# Refining an antibody against an S4 domain protein

The target is an RNA-binding S4 domain-containing protein from Sphingomonadales.

Target sequence (residues cited without a prefix): MRIDRLLWMLRMAKTRSQAQALVAKGHVRLNGRRVLRAACGVGTGDVLVLPMASGVRVIAIDALPARRGPADEARRHYHEIESVSQQATDA

Starting antibody Fv (heavy chain H: and light chain L:, each numbered sequentially): VH: QVQLVQSGAEVKKPGSSVKVSCKASGYTFSKRAIHWVRQAPGQGLEWMGEILSRFGLRDYNQRFKGRVTITADESTSTAYMELSSLRSEDTAVYYCARALNLFRGELDIWGQGTLVTVSS VL: DIVMTQTPLSLSVTPGQPASISCRSSQSLSSELLPDLLHWYLQKPGQSPQLLIYEVSNRASGVPDRFSGSGSGTDFTLKISRVEAEDVGVYYCMQYSYLPGTFGQGTKLEIK

Backbone model:
């Protein structure tokens, strides 16, 4: 599945255009590699690093969604990596 | 006390390589990125790249066209920057710096700098 | 690459007077998913750079409240409400909203 569509379906972005813009900035990683193309393929078992306003999310894809459903449905398709949590800031 | 201590100044010939070390203390090394920034004499700052060992993540400024390699050793809490095919314009002070937050470029603690002089 | 343009490049200020430094990006740094990743550094004479302001307006640890940052999109400002002798040095803005991260040219602040 295209990463821009996946991010939109998982509610990581409100629109596909926002997902495309996030990827274009170059901060998203797939299996440790930088993603610069919104058409980049993502599948089950892949790991995404997503910089967000609240911190960095590291998620593993457990299943590909069939639609953009409610948040509870979206969360069934991925899990947070237990070895990675949102970074505490030292102010 | 959070501290970054860099290796000493170096004098290099054109075409050679240099490897600068940056030893971190006072925090969990794997939780924070280390960035490398250089400054030519009398000039501004130039971002070279970053490493976050926890995720095996490395990013480089493409301006260096693959001449820069950034590595880390978690067991010694030490980051390394190697610049190959040195030119006279690579004469600069090389800084390592710790990120405050991941992937935001907020460099809150800096090393003392390492002067690398490239001369024939 | 994003070009960061600072004005003025040099600033001479009487102690106790305010100072203002402008930083403009060649394209908008705004994002709905991340804050504007625009930071300010001070390099005092003979020293390493130090973080003053991160993410536009947040003061770094130990930075006096006479330093403030503002702006969005393409236009950002660092203000010093009352310049002190210890504030001399070169001020750099830096963006990290787009890779590679890029710095402005620097603004040298001197005491008159």
């Amino acid at each position: 599945m295209r990463i821009d569509r996946l991010l939109w379906m998982l509610r990581m972005a409100k629109t596909r255009s926002q997902a495309q813009a996030l990827v274009a900035k170059g901060h998203v990683r797939l299996n440790g590699r930088r993603v610069l193309r919104a058409a980049c393929g993502v599948g089950t078992g892949d790991v995404l690093v997503l910089p967000m306003a609240s911190g960095v999310r590291v998620i593993a894809i457990d299943a590909l969604p069939a639609r953009r459903g409610p948040a509870d449905e979206a969360r069934r398709h991925y899990h947070e990596i237990e070895s990675v949590s949102q970074q505490a800031t030292d102010a | 006390q959070v501290q970054l201590v860099q290796s000493g100044a170096e004098v290099k010939k054109p075409g050679s390589s240099v490897k600068v070390s940056c030893k971190a203390s006072g925090y969990t090394f794997s939780k924070r990125a280390i960035h490398w920034v250089r400054q030519a004499p009398g000039q501004g700052l130039e971002w070279m790249g970053e490493i976050l060992s926890r995720f095996g993540l490395r990013d480089y400024n493409q301006r260096f066209k693959g001449r820069v390699t950034i590595t880390a050793d978690e067991s010694t809490s030490t980051a390394y920057m190697e610049l190959s095919s040195l030119r006279s314009e690579d004469t600069a002070v090389y800084y390592c710096a710790r990120a405050l937050n991941l992937f935001r470029g907020e460099l809150d603690i800096w090393g003392q700098g390492t002067l690398v002089t490239v001369s024939s | 690459d994003i070009v960061m343009t600072q004005t003025p490049l040099s600033l001479s200020v009487t102690p106790g007077q305010p100072a203002s430094i402008s930083c403009r990006s060649s394209q908008s740094l705004s994002s709905e998913l991340l804050p504007d990743l625009l930071h300010w550094y001070l390099q005092k004479p003979g020293q390493s750079p130090q973080l003053l302001i991160y993410e536009v307006s947040n003061r770094a640890s130990g930075v006096p409240d006479r330093f403030s940052g503002s702006g969005s999109g393409t236009d950002f400002t660092l203000k010093i409400s009352r310049v002190e002798a210890e504030d001399v040095g070169v001020y750099y803005c830096m963006q990290y909203s787009y890779l590679p991260g890029t710095f402005g040219q620097g603004t040298k602040l001197e005491i008159k």

Every structure and binding outcome described here comes from computation rather than experiment.

## Heavy-chain loops and CDR-L1

H:Arg32 forms a salt bridge with Asp90, H:Phe55 rests against Val58, and H:Leu100 has no lasting contact. What do H:Arg32Glu, H:Phe55Val and H:Leu100His do together?

Predicted binding is reduced, so the starting design remains the running best. The variant cannot be placed reliably on the target. Repulsion from Asp90 and poorer coverage of Val58 are both plausible causes.

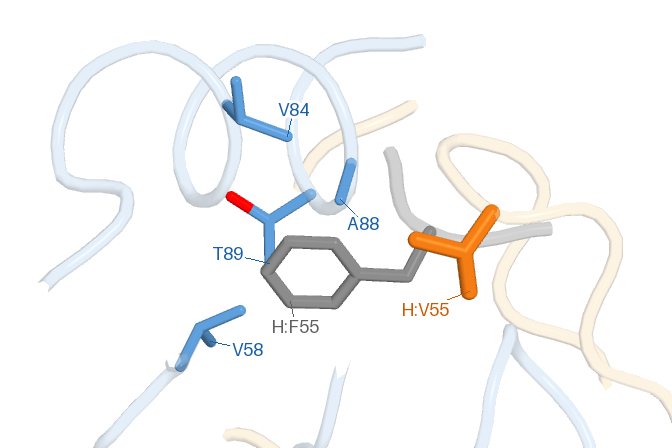
H:Phe55Val is shown near Val58 and Val84, with the old side chain gray, the new one orange and target residues blue. The close-ups each come from a single predicted structure, whose polar contacts are dashed; the description keeps to bonds found in a majority of the models.

H:Asp59 pairs with Arg29 and Arg34, H:Leu102 touches Val56, and L:Leu33 meets Leu22 while sharing a backbone hydrogen bond with Ala53. How does a variant with H:Asp59Thr, H:Leu102Gln and L:Leu33Trp fare?

Predicted affinity decreases, and no dependable binding geometry emerges. Lost charge, a polar group beside valine or tryptophan's bulk could each contribute.

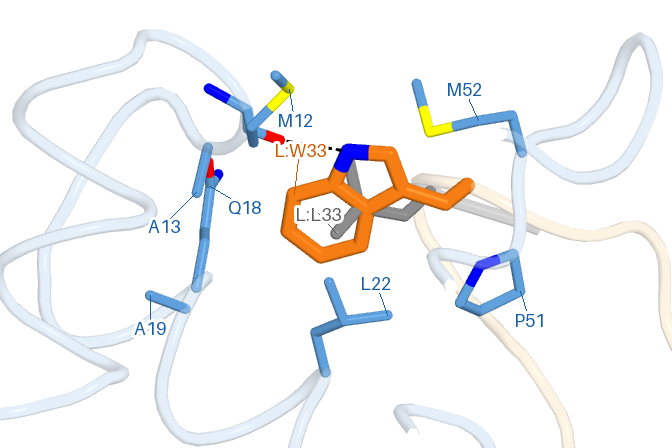
L:Leu33Trp is shown with Gln18, Leu22, Pro51 and Met52.

What follows from H:Arg54Leu and H:Arg104Lys, where the first arginine grazes Val84 and the second hydrogen-bonds to the backbone of Met52 and Ala53?

Predicted binding is reduced, with the new contacts uncertain. Lysine may fail to reproduce the hydrogen bonding of arginine's broad guanidinium group, though the leucine could matter too.

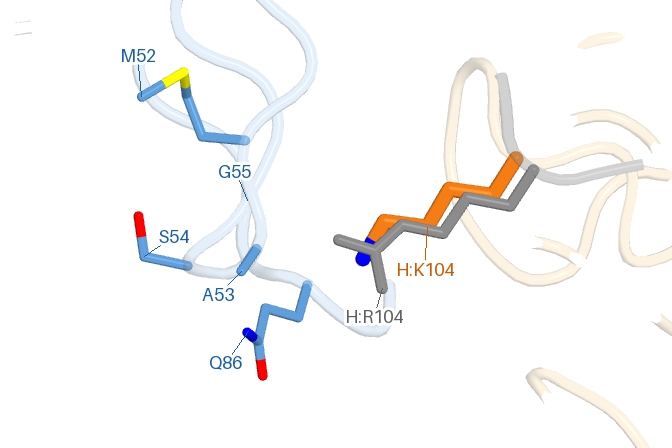
H:Arg104Lys appears beside Met52, Ala53 and Gln86.

H:Arg54 brushes Val84, H:Asp59 pairs with Arg29 and Arg34, and L:Glu32 hydrogen-bonds to Gln18. What if all become aromatic, through H:Arg54Phe, H:Asp59Trp and L:Glu32Tyr?

Predicted affinity decreases, and the modelled complex is unreliable. Removing the negative charge that faces the target's arginines is one possible cause.

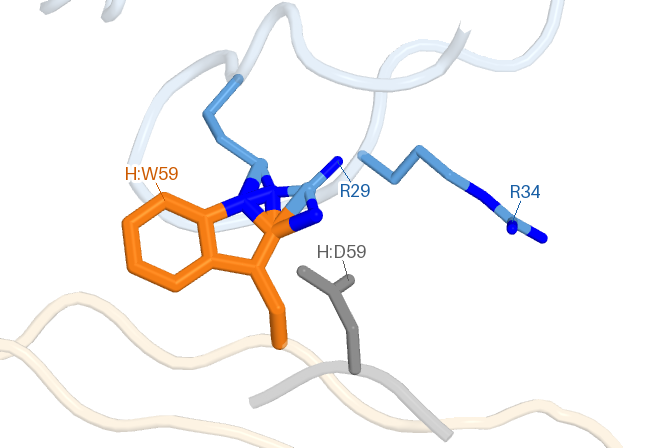
H:Asp59Trp is drawn with Arg29 and Arg34.

L:Leu34 lies against Pro51 and Met52, while H:Arg54 only skims Val84. What is the effect of H:Arg54Tyr with L:Leu34Gln?

Predicted binding is greatly improved, and both replacements enter the running best. H:Tyr54 leans on Glu82 and hydrogen-bonds to it, while L:Gln34 touches Leu22 and hydrogen-bonds to the Pro51 backbone. L:Glu32 also settles against Gln18. These gains apparently outweigh losing the H:Arg98 salt bridge to Asp90, the H:Phe103 contact with Arg29 and the L:Ser30 backbone bond to Lys25.

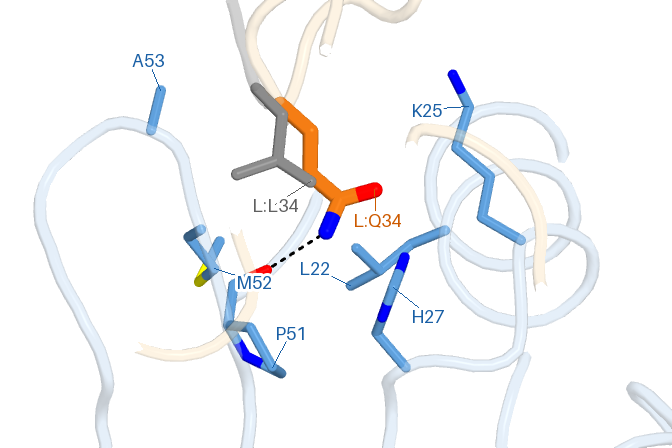
L:Leu34Gln is shown among Leu22, Pro51 and Met52.

H:Arg104 bonds to the backbone of Met52 and Ala53, and L:Gln34 to that of Pro51. How do H:Arg104Gln and L:Gln34Tyr compare?

Predicted affinity decreases sharply. H:Gln104 rests on Gln86, L:Tyr34 covers His27, Pro51 and Met52, and H:Phe103 regains Arg29. The hydrogen bonds from the replaced side chains are gone, suggesting that packing is a poor substitute for polar partners along this backbone.

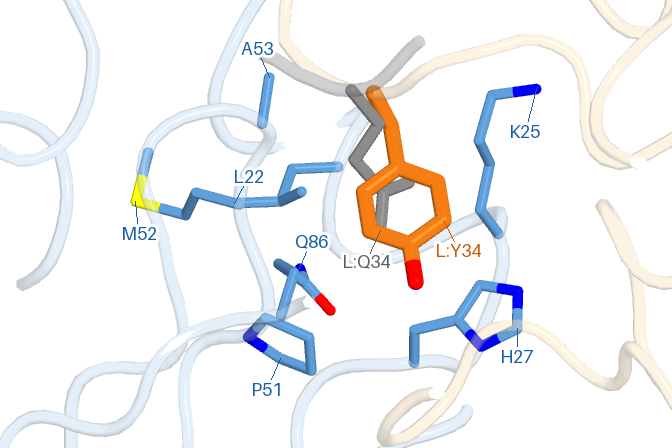
L:Gln34Tyr appears with His27, Pro51 and Met52.

## Around CDR-H2 and CDR-H3

H:Tyr54 hydrogen-bonds to Glu82, and H:Leu100 lightly contacts Gln87 and Thr89. What comes of H:Tyr54Arg and H:Leu100Arg?

Predicted affinity increases, making this the running best. The restored H:Arg54 now forms a salt bridge with Glu82, whereas H:Arg100 has no consistent partner in this model. Charge pairing is a likely reason, although neither replacement is tested alone.

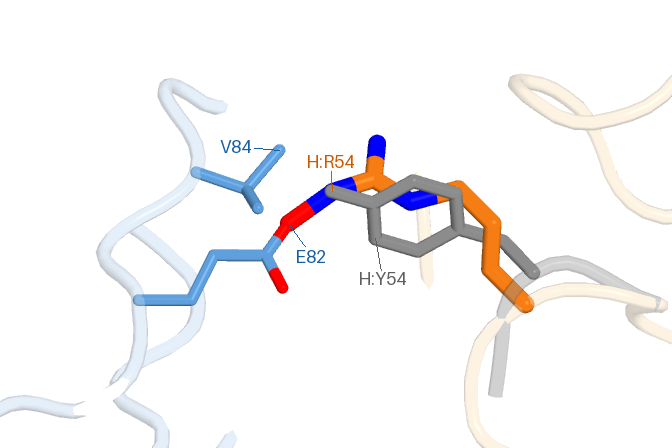
H:Tyr54Arg is drawn beside Glu82 and Val84.

With H:Leu57 against Arg29 and L:Glu32 touching and hydrogen-bonding to Gln18, what do H:Leu57Trp and L:Glu32Ala bring?

Predicted binding is greatly reduced. Tryptophan reaches Val49 as well as Arg29, but alanine touches Gln18 without a hydrogen bond, and H:Leu102 loses its backbone bond to Gln86. The added packing seems unable to repay these polar losses.

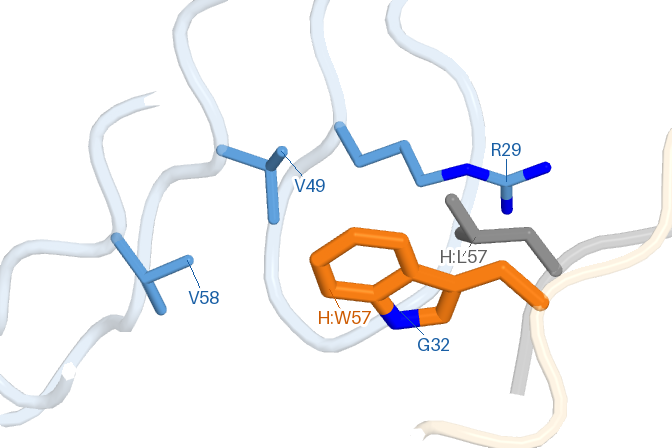
H:Leu57Trp is shown with Arg29, Gly32 and Val49.

H:Tyr27 grazes Asp90, and H:Phe55 sits on Val58. Where do H:Tyr27Arg and H:Phe55Ser lead?

They bring a large decrease in predicted affinity. Neither new residue holds a contact, and H:Leu102 disengages from Val56, Val84 and Gln86, although H:Arg104 gains a hydrogen bond to Gln86. Small, polar serine probably leaves the hydrophobic surface around Val58 uncovered.

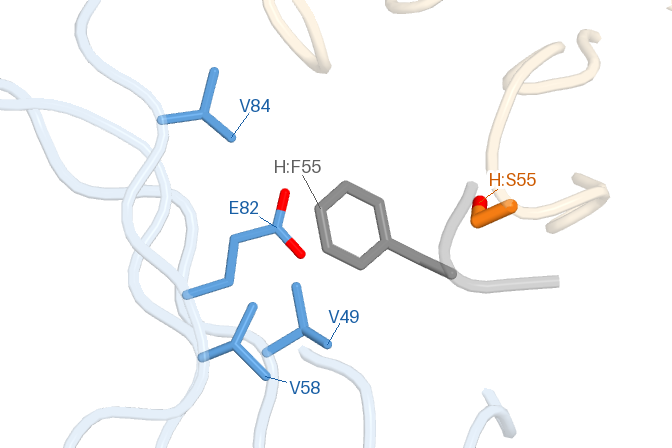
H:Phe55Ser appears near Val49, Val58 and Val84.

Salt bridges join H:Arg54 to Glu82 and H:Asp59 to Arg29. What happens with H:Arg54Asn and H:Asp59Glu?

Predicted binding is strongly reduced. The longer glutamate pairs with Arg34 as well as Arg29, but asparagine finds no stable partner. Losing Glu82 may cost more than reaching Arg34 returns.

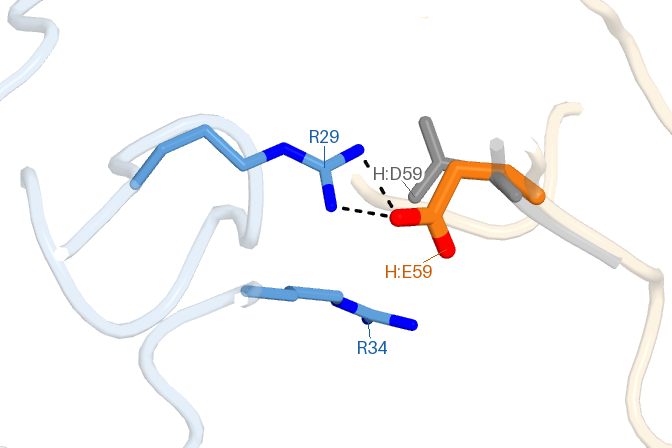
H:Asp59Glu is shown beside Arg29 and Arg34.

H:Phe103 nestles among Val49, Pro51 and Val56, and the L:Leu29 backbone hydrogen-bonds to Lys25. How does the design respond to H:Phe103Tyr and L:Leu29Tyr?

Predicted affinity decreases steeply, even though those contacts persist. H:Arg104 gains a bond to Gln86 as H:Leu102 loses its own, L:Glu32 trades packing against Gln18 for a salt bridge with Lys14, and L:Ser31 leaves Lys25. These shifts do not clearly explain the result, though burying a hydroxyl among nonpolar residues could be costly.

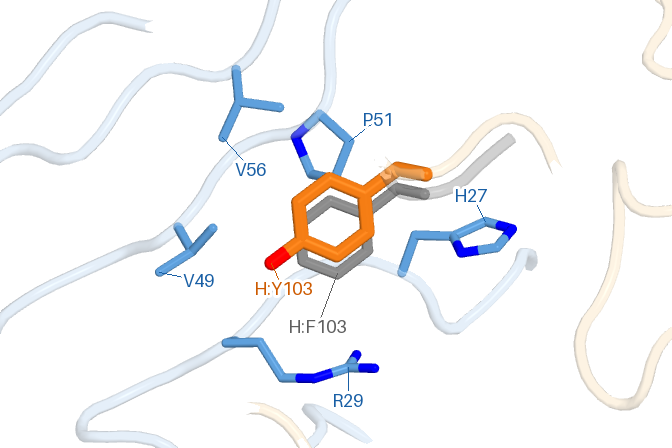
H:Phe103Tyr is drawn with Val49, Pro51 and Val56.

H:Phe55 contacts Val58, and H:Leu57 contacts Arg29. What if the aromatic ring moves along the loop, through H:Phe55Asn and H:Leu57Phe?

Predicted binding is much reduced, and the variant has no convincing placement. As with serine, a polar residue at H:55 may suit the valine surface poorly.

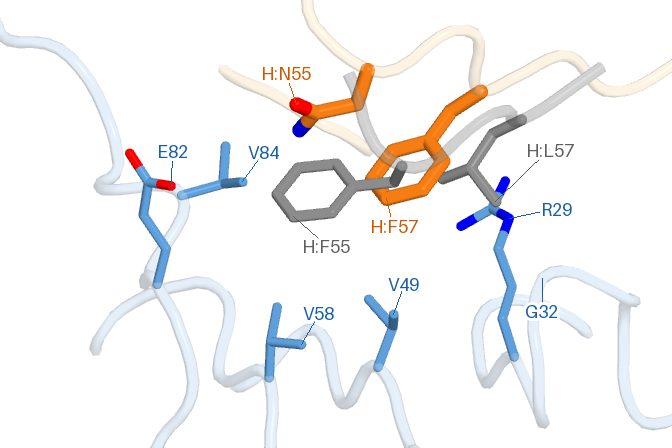
H:Phe55Asn and H:Leu57Phe appear with Arg29, Val49 and Val58.

## CDR-H1, CDR-H2 and CDR-L1

H:Arg32 pairs with Asp90, while H:Leu52 and L:Leu37 make no sustained target contact. What results from H:Arg32Tyr, H:Leu52Ile and L:Leu37Asn?

Predicted binding is improved, and all three join the running best. H:Tyr32 merely brushes Gln87, and the other two still lack partners. Elsewhere, H:Arg54 gains contact with Val84, H:Phe55 reaches Val56, and the H:Arg100 backbone bonds to Gln87, while H:Leu102 releases Val56, Val84 and Gln86. The benefit may be indirect, arising from how the loops settle.

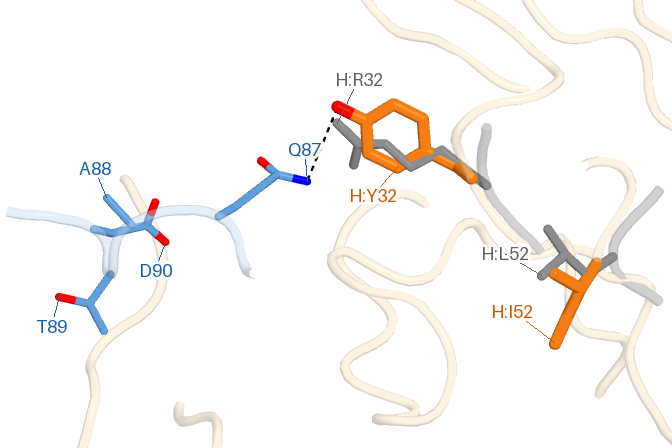
H:Arg32Tyr and H:Leu52Ile are shown with Gln87 through Asp90.

H:Arg54 now engages Glu82 and Val84, and L:Ser31 just reaches Lys25. What do H:Arg54Lys and L:Ser31Arg do?

Predicted affinity decreases greatly, with no trustworthy geometry to inspect. Lysine keeps the charge but may lack the reach, and an arginine near Lys25 could be repelled.

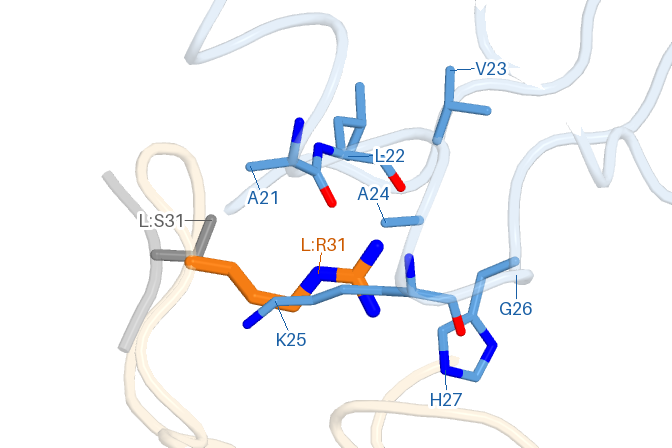
L:Ser31Arg is shown near Ala24 and Lys25, with the variant laid onto the earlier design's pose.

H:Arg54 pairs with Glu82, H:Asp59 pairs with Arg29, and the L:Leu29 backbone bonds to Lys25. How do H:Arg54Phe, H:Asp59Tyr and L:Leu29Asp perform?

Predicted binding is severely reduced. The bound arrangement is uncertain, but neutral aromatic residues cannot form the former salt bridges, which may explain the loss.

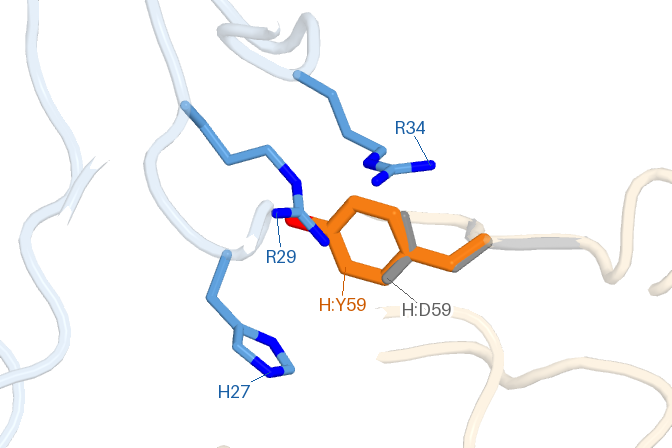
H:Asp59Tyr appears near Arg29 and Arg34, with the variant superimposed on the earlier design's pose.

H:Lys31 has no regular partner, while L:Gln34 touches Leu22 and bonds to the Pro51 backbone. What is the outcome of H:Lys31Asn and L:Gln34Gly?

There is a large decrease in predicted affinity, and the contacts cannot be assigned reliably. Glycine removes the hydrogen-bonding side chain and may loosen the loop, making it the likelier cause.

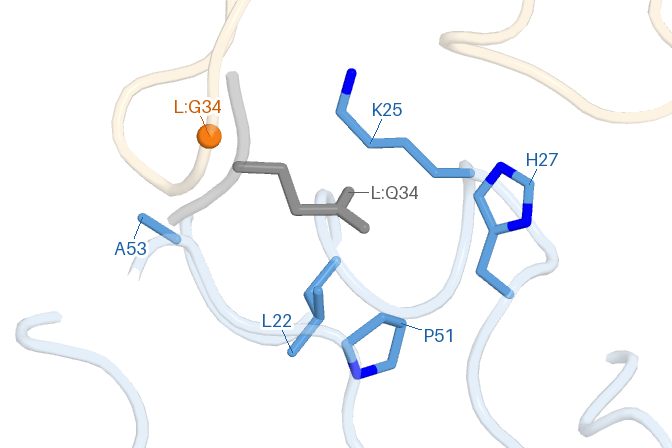
L:Gln34Gly is drawn with Leu22, His27 and Pro51.

## The whole interface

The overall best design carries H:Arg32Tyr, H:Leu52Ile, H:Leu100Arg, L:Leu34Gln and L:Leu37Asn, with the original arginine back at H:54. Its predicted binding is greatly improved over the start.

Final sequence: VH: QVQLVQSGAEVKKPGSSVKVSCKASGYTFSKYAIHWVRQAPGQGLEWMGEIISRFGLRDYNQRFKGRVTITADESTSTAYMELSSLRSEDTAVYYCARARNLFRGELDIWGQGTLVTVSS VL: DIVMTQTPLSLSVTPGQPASISCRSSQSLSSELQPDNLHWYLQKPGQSPQLLIYEVSNRASGVPDRFSGSGSGTDFTLKISRVEAEDVGVYYCMQYSYLPGTFGQGTKLEIK

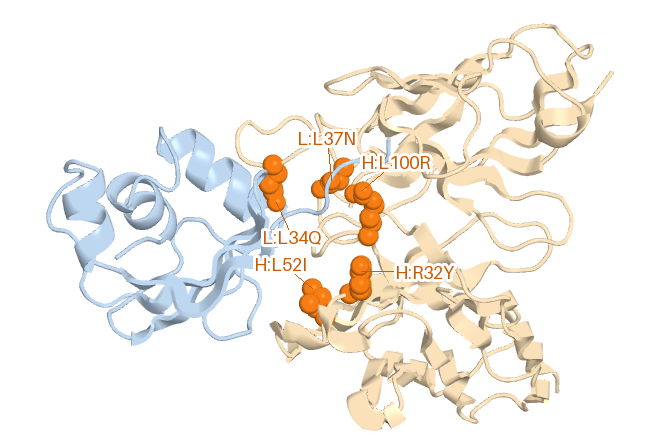
The final complex shows the target in pale blue, the binder in pale orange and side chains that differ from the start as orange spheres.

The predictions favor a nonpolar center, with phenylalanines at H:55 and H:103 together covering Val49, Pro51, Val56 and Val58. L:Leu33 adds packing around Leu22 and Met52, while CDR-L3 holds Lys25 and His27 through packing and backbone hydrogen bonds.

Around this center, they favor complementary charges: H:Arg54 for Glu82, H:Asp59 for Arg29 and, in the final model, H:Arg100 for Asp90. They also favor long hydrogen-bond donors, L:Gln34 and H:Arg104, along the backbone from Pro51 to Ala53, and an acceptor, L:Glu32, for Gln18.

Because every variant combines replacements, preferences at single positions remain inferences. With that caution, the predictions argue against small or polar residues at H:55, aromatics at H:57 or H:59, and exchanging hydrogen bonds for bulk. Even close substitutes, such as lysine at H:54 or H:104 and tyrosine at H:103, appear only in variants with reduced predicted binding.